The starting design was an antibody Fv that had no reliable modelled position on its target, the UPF0251 protein Swol_2090 from Syntrophomonas wolfei subsp. wolfei. All structures and binding effects here were computed, not measured, and may be mistaken.

Target: MAREPRCRRVEYMPRVECFKPAGIPLSRLEEVQIKVEELEAIRLKDYLRLEQEDCARRMQVSRPTFQRILVEARAKIAYALSSGRAIRIEGGNYCMGAGYCRRRQREIREGEPCDFKGIAIRTESDATDN

Starting design: VH: QVQLQESGPGLVKPSETLSLTCTVSGFDDDYYFMHWVRQAPGKGLEWLGVIHSNGVPHYNTPFTSRLTISVDTSKNQFSLKLSSVTAADTAVYYCARSYRNAFAHWGQGTLVTVSS VL: EIVLTQSPDFQSVTPKEKVTITCRASQSVGQNLHWYQQKPDQSPKLLIKHAKKLESGIPSRFSGSGSGTDFTLTINSLEAEDAATYYCQQTDFPPITFGQGTKLEIK

Predicted starting complex, target first:
Amino acid sequence: MAREPRCRRVEYMPRVECFKPAGIPLSRLEEVQIKVEELEAIRLKDYLRLEQEDCARRMQVSRPTFQRILVEARAKIAYALSSGRAIRIEGGNYCMGAGYCRRRQREIREGEPCDFKGIAIRTESDATDN
Amino acid sequence: QVQLQESGPGLVKPSETLSLTCTVSGFDDDYYFMHWVRQAPGKGLEWLGVIHSNGVPHYNTPFTSRLTISVDTSKNQFSLKLSSVTAADTAVYYCARSYRNAFAHWGQGTLVTVSS
Amino acid sequence: EIVLTQSPDFQSVTPKEKVTITCRASQSVGQNLHWYQQKPDQSPKLLIKHAKKLESGIPSRFSGSGSGTDFTLTINSLEAEDAATYYCQQTDFPPITFGQGTKLEIK
Repeated sequence: MAREPRCRRVEYMPRVECFKPAGIPLSRLEEVQIKVEELEAIRLKDYLRLEQEDCARRMQVSRPTFQRILVEARAKIAYALSSGRAIRIEGGNYCMGAGYCRRRQREIREGEPCDFKGIAIRTESDATDN
Repeated sequence: QVQLQESGPGLVKPSETLSLTCTVSGFDDDYYFMHWVRQAPGKGLEWLGVIHSNGVPHYNTPFTSRLTISVDTSKNQFSLKLSSVTAADTAVYYCARSYRNAFAHWGQGTLVTVSS
Repeated sequence: EIVLTQSPDFQSVTPKEKVTITCRASQSVGQNLHWYQQKPDQSPKLLIKHAKKLESGIPSRFSGSGSGTDFTLTINSLEAEDAATYYCQQTDFPPITFGQGTKLEIK
């Protein structure tokens, strides 16, 4: 049985799941899928302008893993924008929650989880890996 | 109904440029993606690249330095140029049109042999 | 690059039997996985799009299943005309890639 991919921590659930070229019905468009953790990498590095090490720390992944996710995310966005494709944000292997839940251990003592209420912890389903 | 037909020289000498044209009929859409795919004799399918109706191409990484894909909308023609060819470039070359990412229309293919 | 690995490479099957061909992706492709049939000296023909959707004009004995990394093409009640090579294709992330192919022969 193949090893499950590690859950990547995502602080923010995207509320908009589709971006599309104007003037073309969605039913005709080709789509590029951006995974939820891929969008998170873009948000942390390119929107918030955090150092790569801080981004990796927030997502609870190694620095090389963060870079791989970021490079893929940037390539997908460029592909979609340059070729007139819609962007659909869906899928991925991630866990919802703030990466800093543990930084104030005394304040969150009593076993409070690092996830937020109303935010599901999710791993991309691997119902059959074989 | 969309129909695709590849054309070009069947024999190209090493180090020269392979040049192919895909002629499209029944084509009246202003939103499309045209792809080039090749298949070496007895081998599998290899995607070379795509061009969007806005004229912007995207190439498979190994071909970035040698491949040019272009469109002439006045002639409904899509072109492939592959420079500095070797025997490894011998293949059947297909053009294909995607719809919702799936390649629903393919040309019949044209064999290009790279030989002295 | 997303690598697609098909299984088996070859299969010899008696007509009317059920045939199953698998495709495994090196990373999740969601449902952006398509299946093609290629007969000798012919261009590929789209059979199944988006993992599960039968292309118009394709016999209903063909079906697809799966999502993410593991996909299956099934041919129920194989016919002699189904002798061909079958390819899976992902379109989730460029470069667009194909599986190595599964050659299906009829006994």

Numbering runs sequentially along each chain. Binder residues are marked heavy or light, and all others belong to the target. Each design was made from, and compared with, the best so far, called the template.

## Design 1: CDR-H1 and CDR-L3

Introducing heavy F33→A and light F93→L lowered predicted affinity. Both edits removed aromatic rings, but without a dependable pose before or after, contacts could not explain the loss.

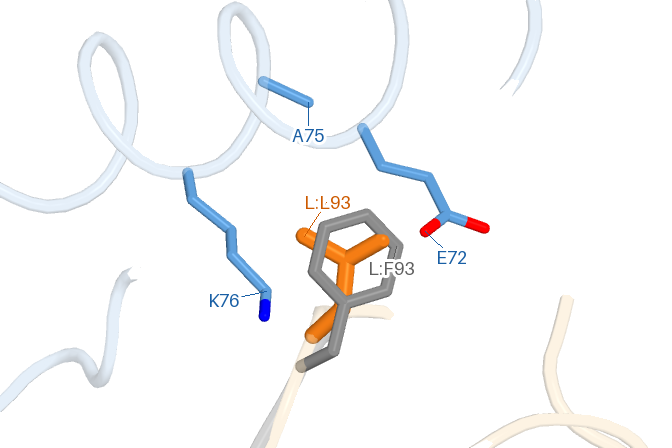
Light F93→L near target E72, A75 and K76, with the old side chain gray, the new one orange and target residues blue. Dashes in these pictures mark polar contacts in a single prediction; the text goes by what most predictions agree on, which may be fewer bonds.

## Design 2: CDR-H3 and CDR-L1

Heavy R100→S with light S28→N gave a predicted affinity loss. One edit removed a long, positive side chain and the other enlarged a polar one. The Fv's placement remained uncertain, leaving the cause open.

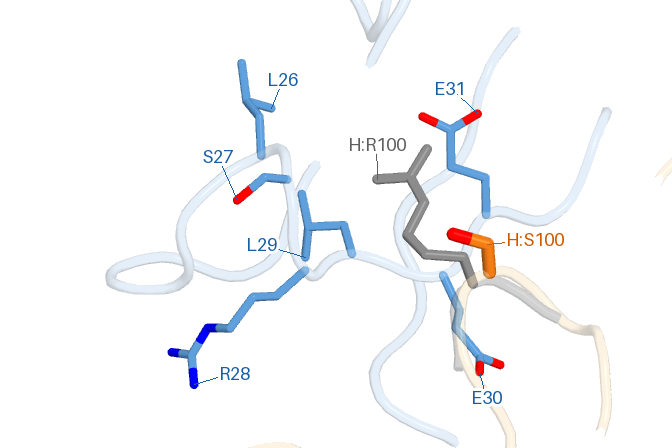
Heavy R100→S beside target residues L26 to E31.

## Design 3: CDR-H2 and CDR-L3

The heavy H52→N, light D92→Y variant was predicted to bind far more strongly and became the template. A defined pose emerged: heavy N52 hydrogen-bonded to the S83 backbone, while light Y92 lay against Q33 and K76 and hydrogen-bonded to the latter. Tyrosine can cover a lysine's hydrocarbon stem while offering a polar tip, though either edit could have driven the gain.

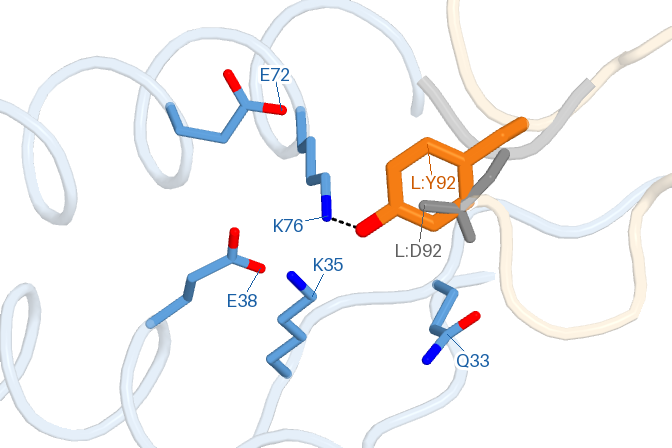
Light D92→Y with target Q33, K35 and K76.

## Design 4: CDR-H1 and CDR-H3

In the predictions, heavy Y31→F with heavy Y99→L appeared neutral, and the template stayed. Lacking the hydroxyl, heavy F31 lost backbone hydrogen bonds to E30 and G84, and it touched I24 but no longer L29. Heavy position 99 only grazed the target with either residue. The pose shifted, and new contacts, including heavy H58 against Y79, may have offset the losses.

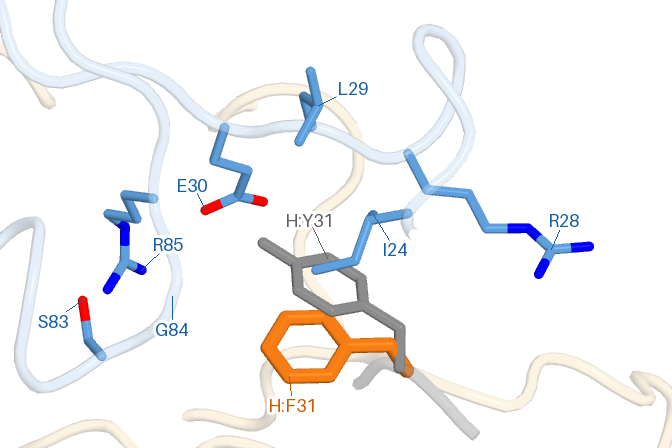
Heavy Y31→F with target I24, L29, E30 and G84.

## Design 5: CDR-H3

Once heavy S98→R and heavy Y99→Q were introduced, the modelled interaction weakened greatly. Heavy S98 had hydrogen-bonded to E30. Arginine formed a salt bridge there but approached the positive R85, so repulsion or bulk may have outweighed that pairing. Heavy Q99 made no lasting contact, and the pose moved.

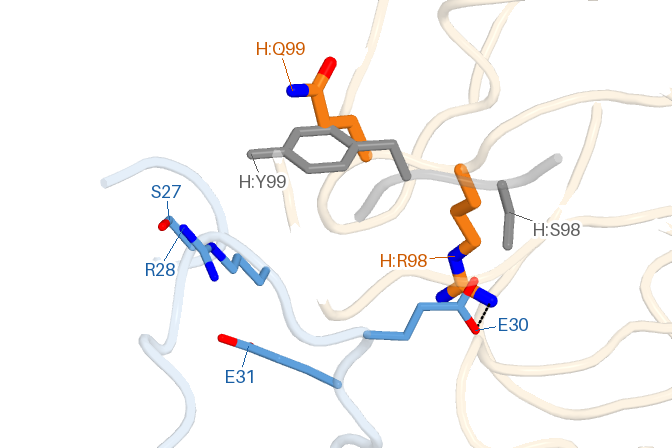
Heavy S98→R and heavy Y99→Q with target S27, R28 and E30.

## Design 6: CDR-H1 and CDR-L3

With heavy Y31→F and light F93→W, affinity was estimated to be slightly higher than the template's, and both edits were kept. Heavy F31 gave up its hydrogen bonds but rested against I24, L29 and G84. Light W93 met the same helical patch as phenylalanine (A75, K76 and Y79), perhaps covering it better. The pose also shifted, letting heavy H35 hydrogen-bond to E30.

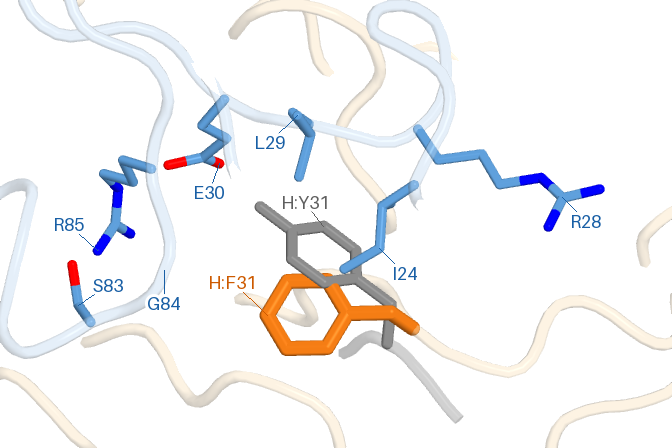
Heavy Y31→F among target I24, L29 and G84.

## Design 7: CDR-H3 and CDR-L3

Introducing heavy R100→K and light W93→F reduced computed affinity. Lysine hydrogen-bonded to the L26 and L29 backbones but lacked arginine's salt bridge to E31, despite having the same charge. Light F93 retained its neighbours with a smaller ring. Either change could have contributed.

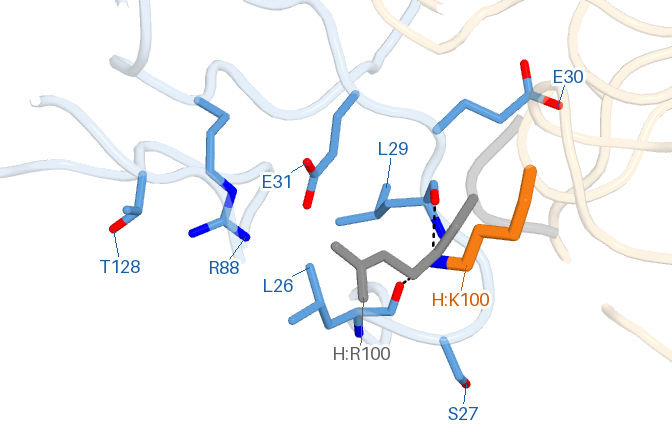
Heavy R100→K with target L26, L29 and E31.

## Design 8: CDR-H2 and CDR-L3

Heavy V56→Y with light W93→Y brought a large predicted affinity loss. Heavy position 56 stayed marginal, while light Y93 kept its packing and added a hydrogen bond to the A75 backbone. These contacts did not explain the drop, though elsewhere heavy F31 and heavy F33 both left L29, and heavy H35 lost its bond to E30.

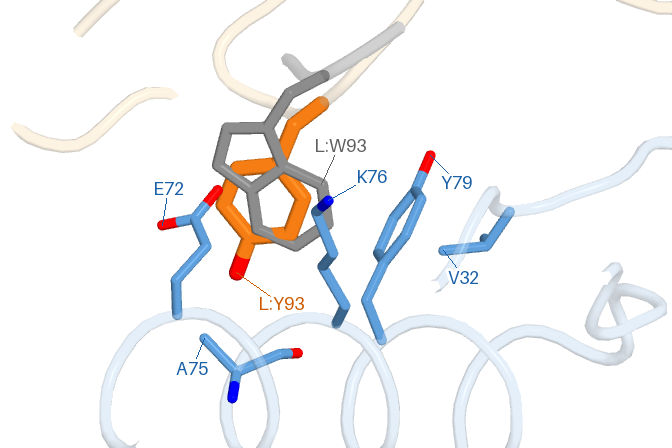
Light W93→Y with target A75, K76 and Y79.

## Design 9: CDR-H1 and CDR-H2

The heavy F33→A, heavy H58→D variant was expected to bind far less strongly. Heavy F33 had spanned L29, E30 and R85, whereas alanine reached only E30. Aspartate merely brushed Y79, where histidine had rested. Losing both rings plausibly left too little surface in contact.

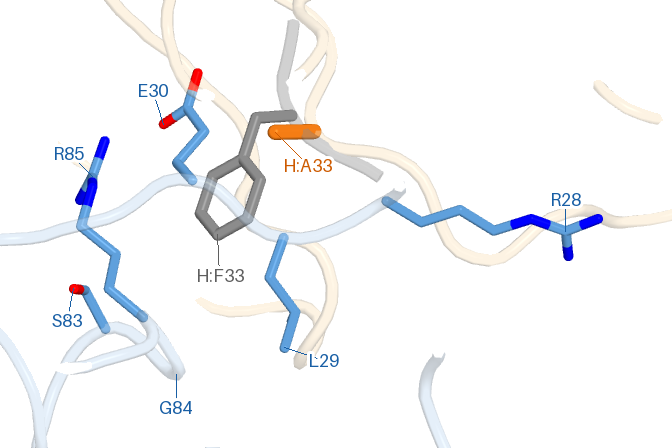
Heavy F33→A with target L29, E30 and R85.

## Design 10: CDR-L3

As modelled, light W93→I with light P94→F appeared to compromise binding severely. Isoleucine only skimmed E72 and K76, and phenylalanine met R85 instead of proline's partner, Y79. Both positions thus let go of Y79, suggesting that covering this aromatic side chain mattered.

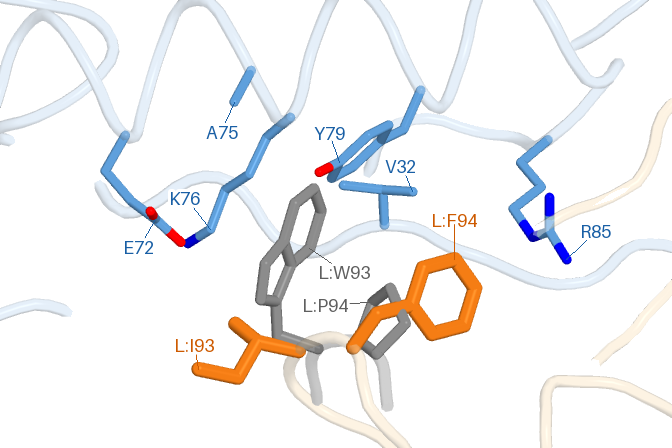
Light W93→I and light P94→F with target K76, Y79 and R85.

## Design 11: CDR-H1 and CDR-L3

Once heavy F33→A and light W93→L were made, the predicted interaction weakened sharply. The Fv could no longer be placed reliably. The removed rings had covered L29, E30 and R85 on one side and A75, K76 and Y79 on the other, so together they probably helped anchor it.

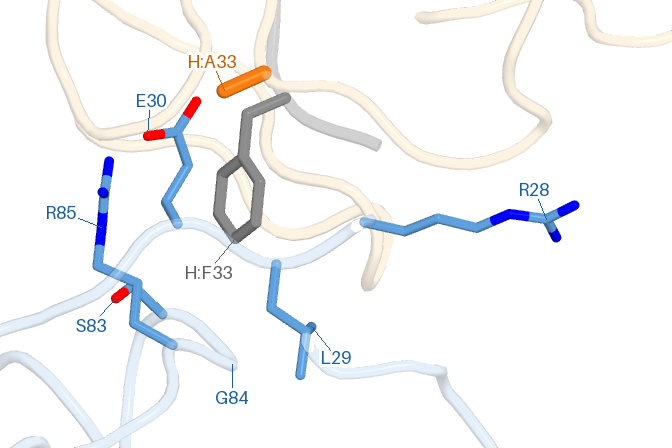
Heavy F33→A near target L29, E30 and R85.

## Design 12: CDR-H1 and CDR-L3

Affinity with heavy F31→Y and light Y92→L was estimated to be far below the template's. In a shifted pose, heavy Y31 regained its backbone hydrogen bonds, while light L92 kept Q33 but lost K76 entirely. Since heavy Y31 had been tolerated earlier, the light edit seemed the likelier cause.

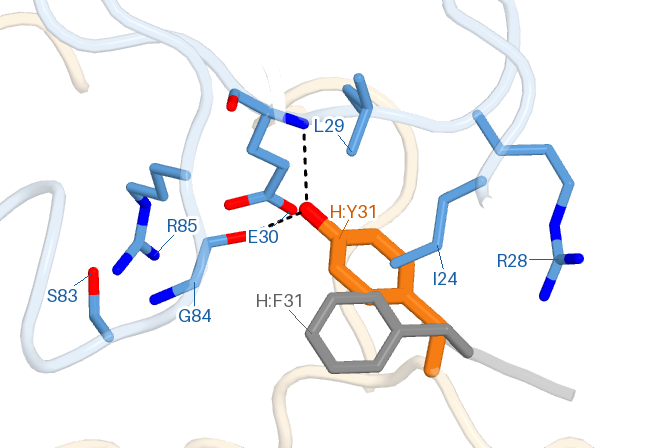
Heavy F31→Y with target I24, E30 and G84.

## Design 13: CDR-H1 and CDR-H3

Introducing heavy D29→E and heavy R100→H kept predicted affinity about level, and neither was adopted. Their respective salt bridges to R28 and E31 disappeared. However, glutamate still touched R28, and histidine hydrogen-bonded to E31 while avoiding arginine's like-charge approach to R88, which may have compensated.

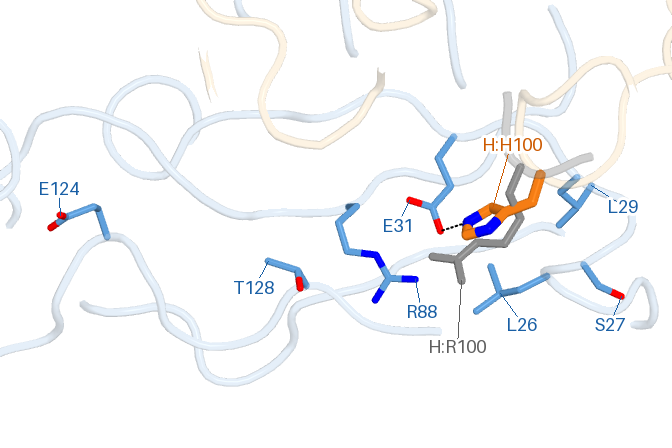
Heavy R100→H with target S27, E31 and R88.

## Design 14: CDR-H1 and CDR-L3

Heavy F33→Y with light W93→F gave a slight predicted affinity loss. Tyrosine added hydrogen bonds to the E30 and G84 backbones but left L29, and heavy H35 lost its bond to E30. Light F93 still covered the helix. Keeping both positions aromatic may have limited the cost.

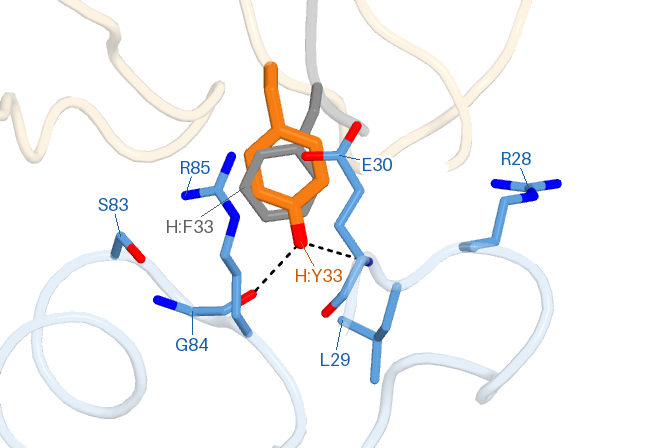
Heavy F33→Y with target E30, G84 and R85.

## Design 15: CDR-H2

The heavy V50→E, heavy H58→W variant was predicted to bind slightly less strongly. Where valine had scarcely reached the target, glutamate hydrogen-bonded to Y79 and formed a salt bridge with R85. Tryptophan lay against Y79 as histidine had. Contacts lost elsewhere, at L29 and E30, may have cancelled the gains.

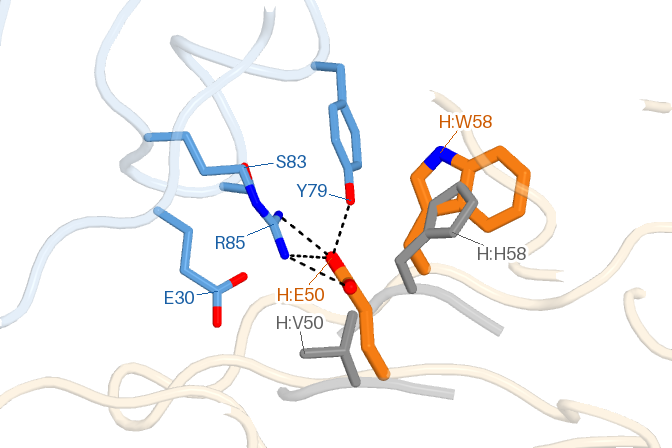
Heavy V50→E and heavy H58→W with target Y79 and R85.

## Design 16: CDR-H1 and CDR-L3

In the predictions, heavy M34→V with light I96→Y appeared to boost binding slightly, and both edits were kept. The longer tyrosine hydrogen-bonded to Y79, whereas isoleucine had made no lasting contact. Heavy position 34 stayed off the interface, although an indirect effect could not be excluded.

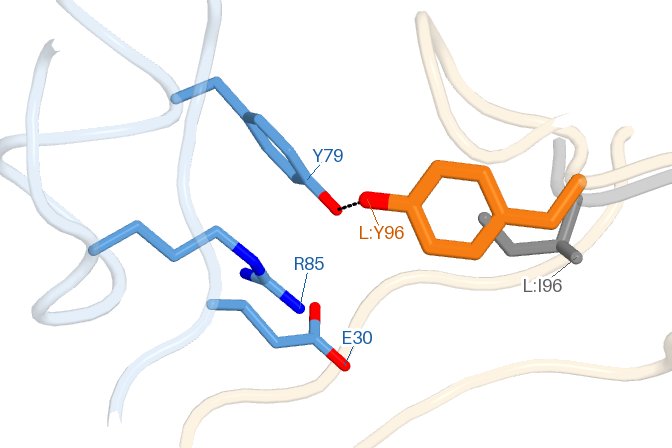
Light I96→Y with target E30, Y79 and R85.

## The final design and what the target wants

Design 16 was the best overall, with far better predicted binding than the start and an interface modelled with moderate confidence. It carried Y31→F, M34→V and H52→N in the heavy chain, and D92→Y, F93→W and I96→Y in the light chain.

Final design: VH: QVQLQESGPGLVKPSETLSLTCTVSGFDDDFYFVHWVRQAPGKGLEWLGVINSNGVPHYNTPFTSRLTISVDTSKNQFSLKLSSVTAADTAVYYCARSYRNAFAHWGQGTLVTVSS VL: EIVLTQSPDFQSVTPKEKVTITCRASQSVGQNLHWYQQKPDQSPKLLIKHAKKLESGIPSRFSGSGSGTDFTLTINSLEAEDAATYYCQQTYWPPYTFGQGTKLEIK

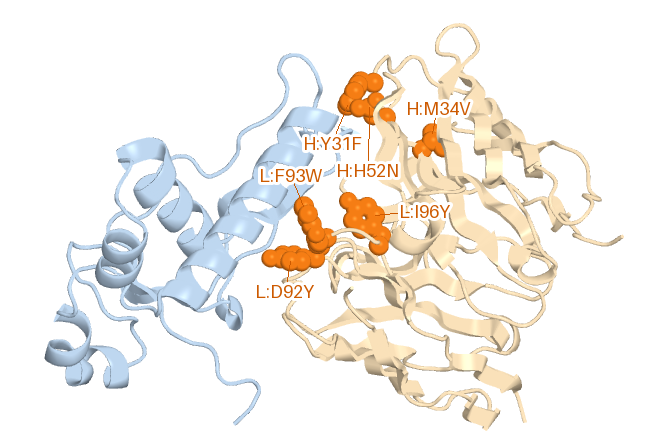
The final complex, with the target pale blue, the binder pale orange and side chains that differ from the start as orange spheres.

Because edits came in pairs, preferences at single positions are inferences. The predictions favored aromatic cover for the helix bearing A75, K76 and Y79: tyrosine at light 92 and tryptophan at light 93, with light P94, light Y96 and heavy H58 around Y79. On the neighbouring loops, they favored rings at heavy 31 and heavy 33, and asparagine at heavy 52 to meet the S83 backbone.

The acidic E30 and E31 suited polar partners: heavy H35 and the small heavy S98 for E30, and arginine or histidine at heavy 100 for E31. The predictions disfavored designs with aliphatic residues at heavy 33, light 92 or light 93, or with arginine at heavy 98 near R85. Pairing tyrosines at heavy 56 and light 93 also fared badly. Overall, they favored preserving the existing packing, since an extra hydrogen bond or salt bridge often brought no net gain.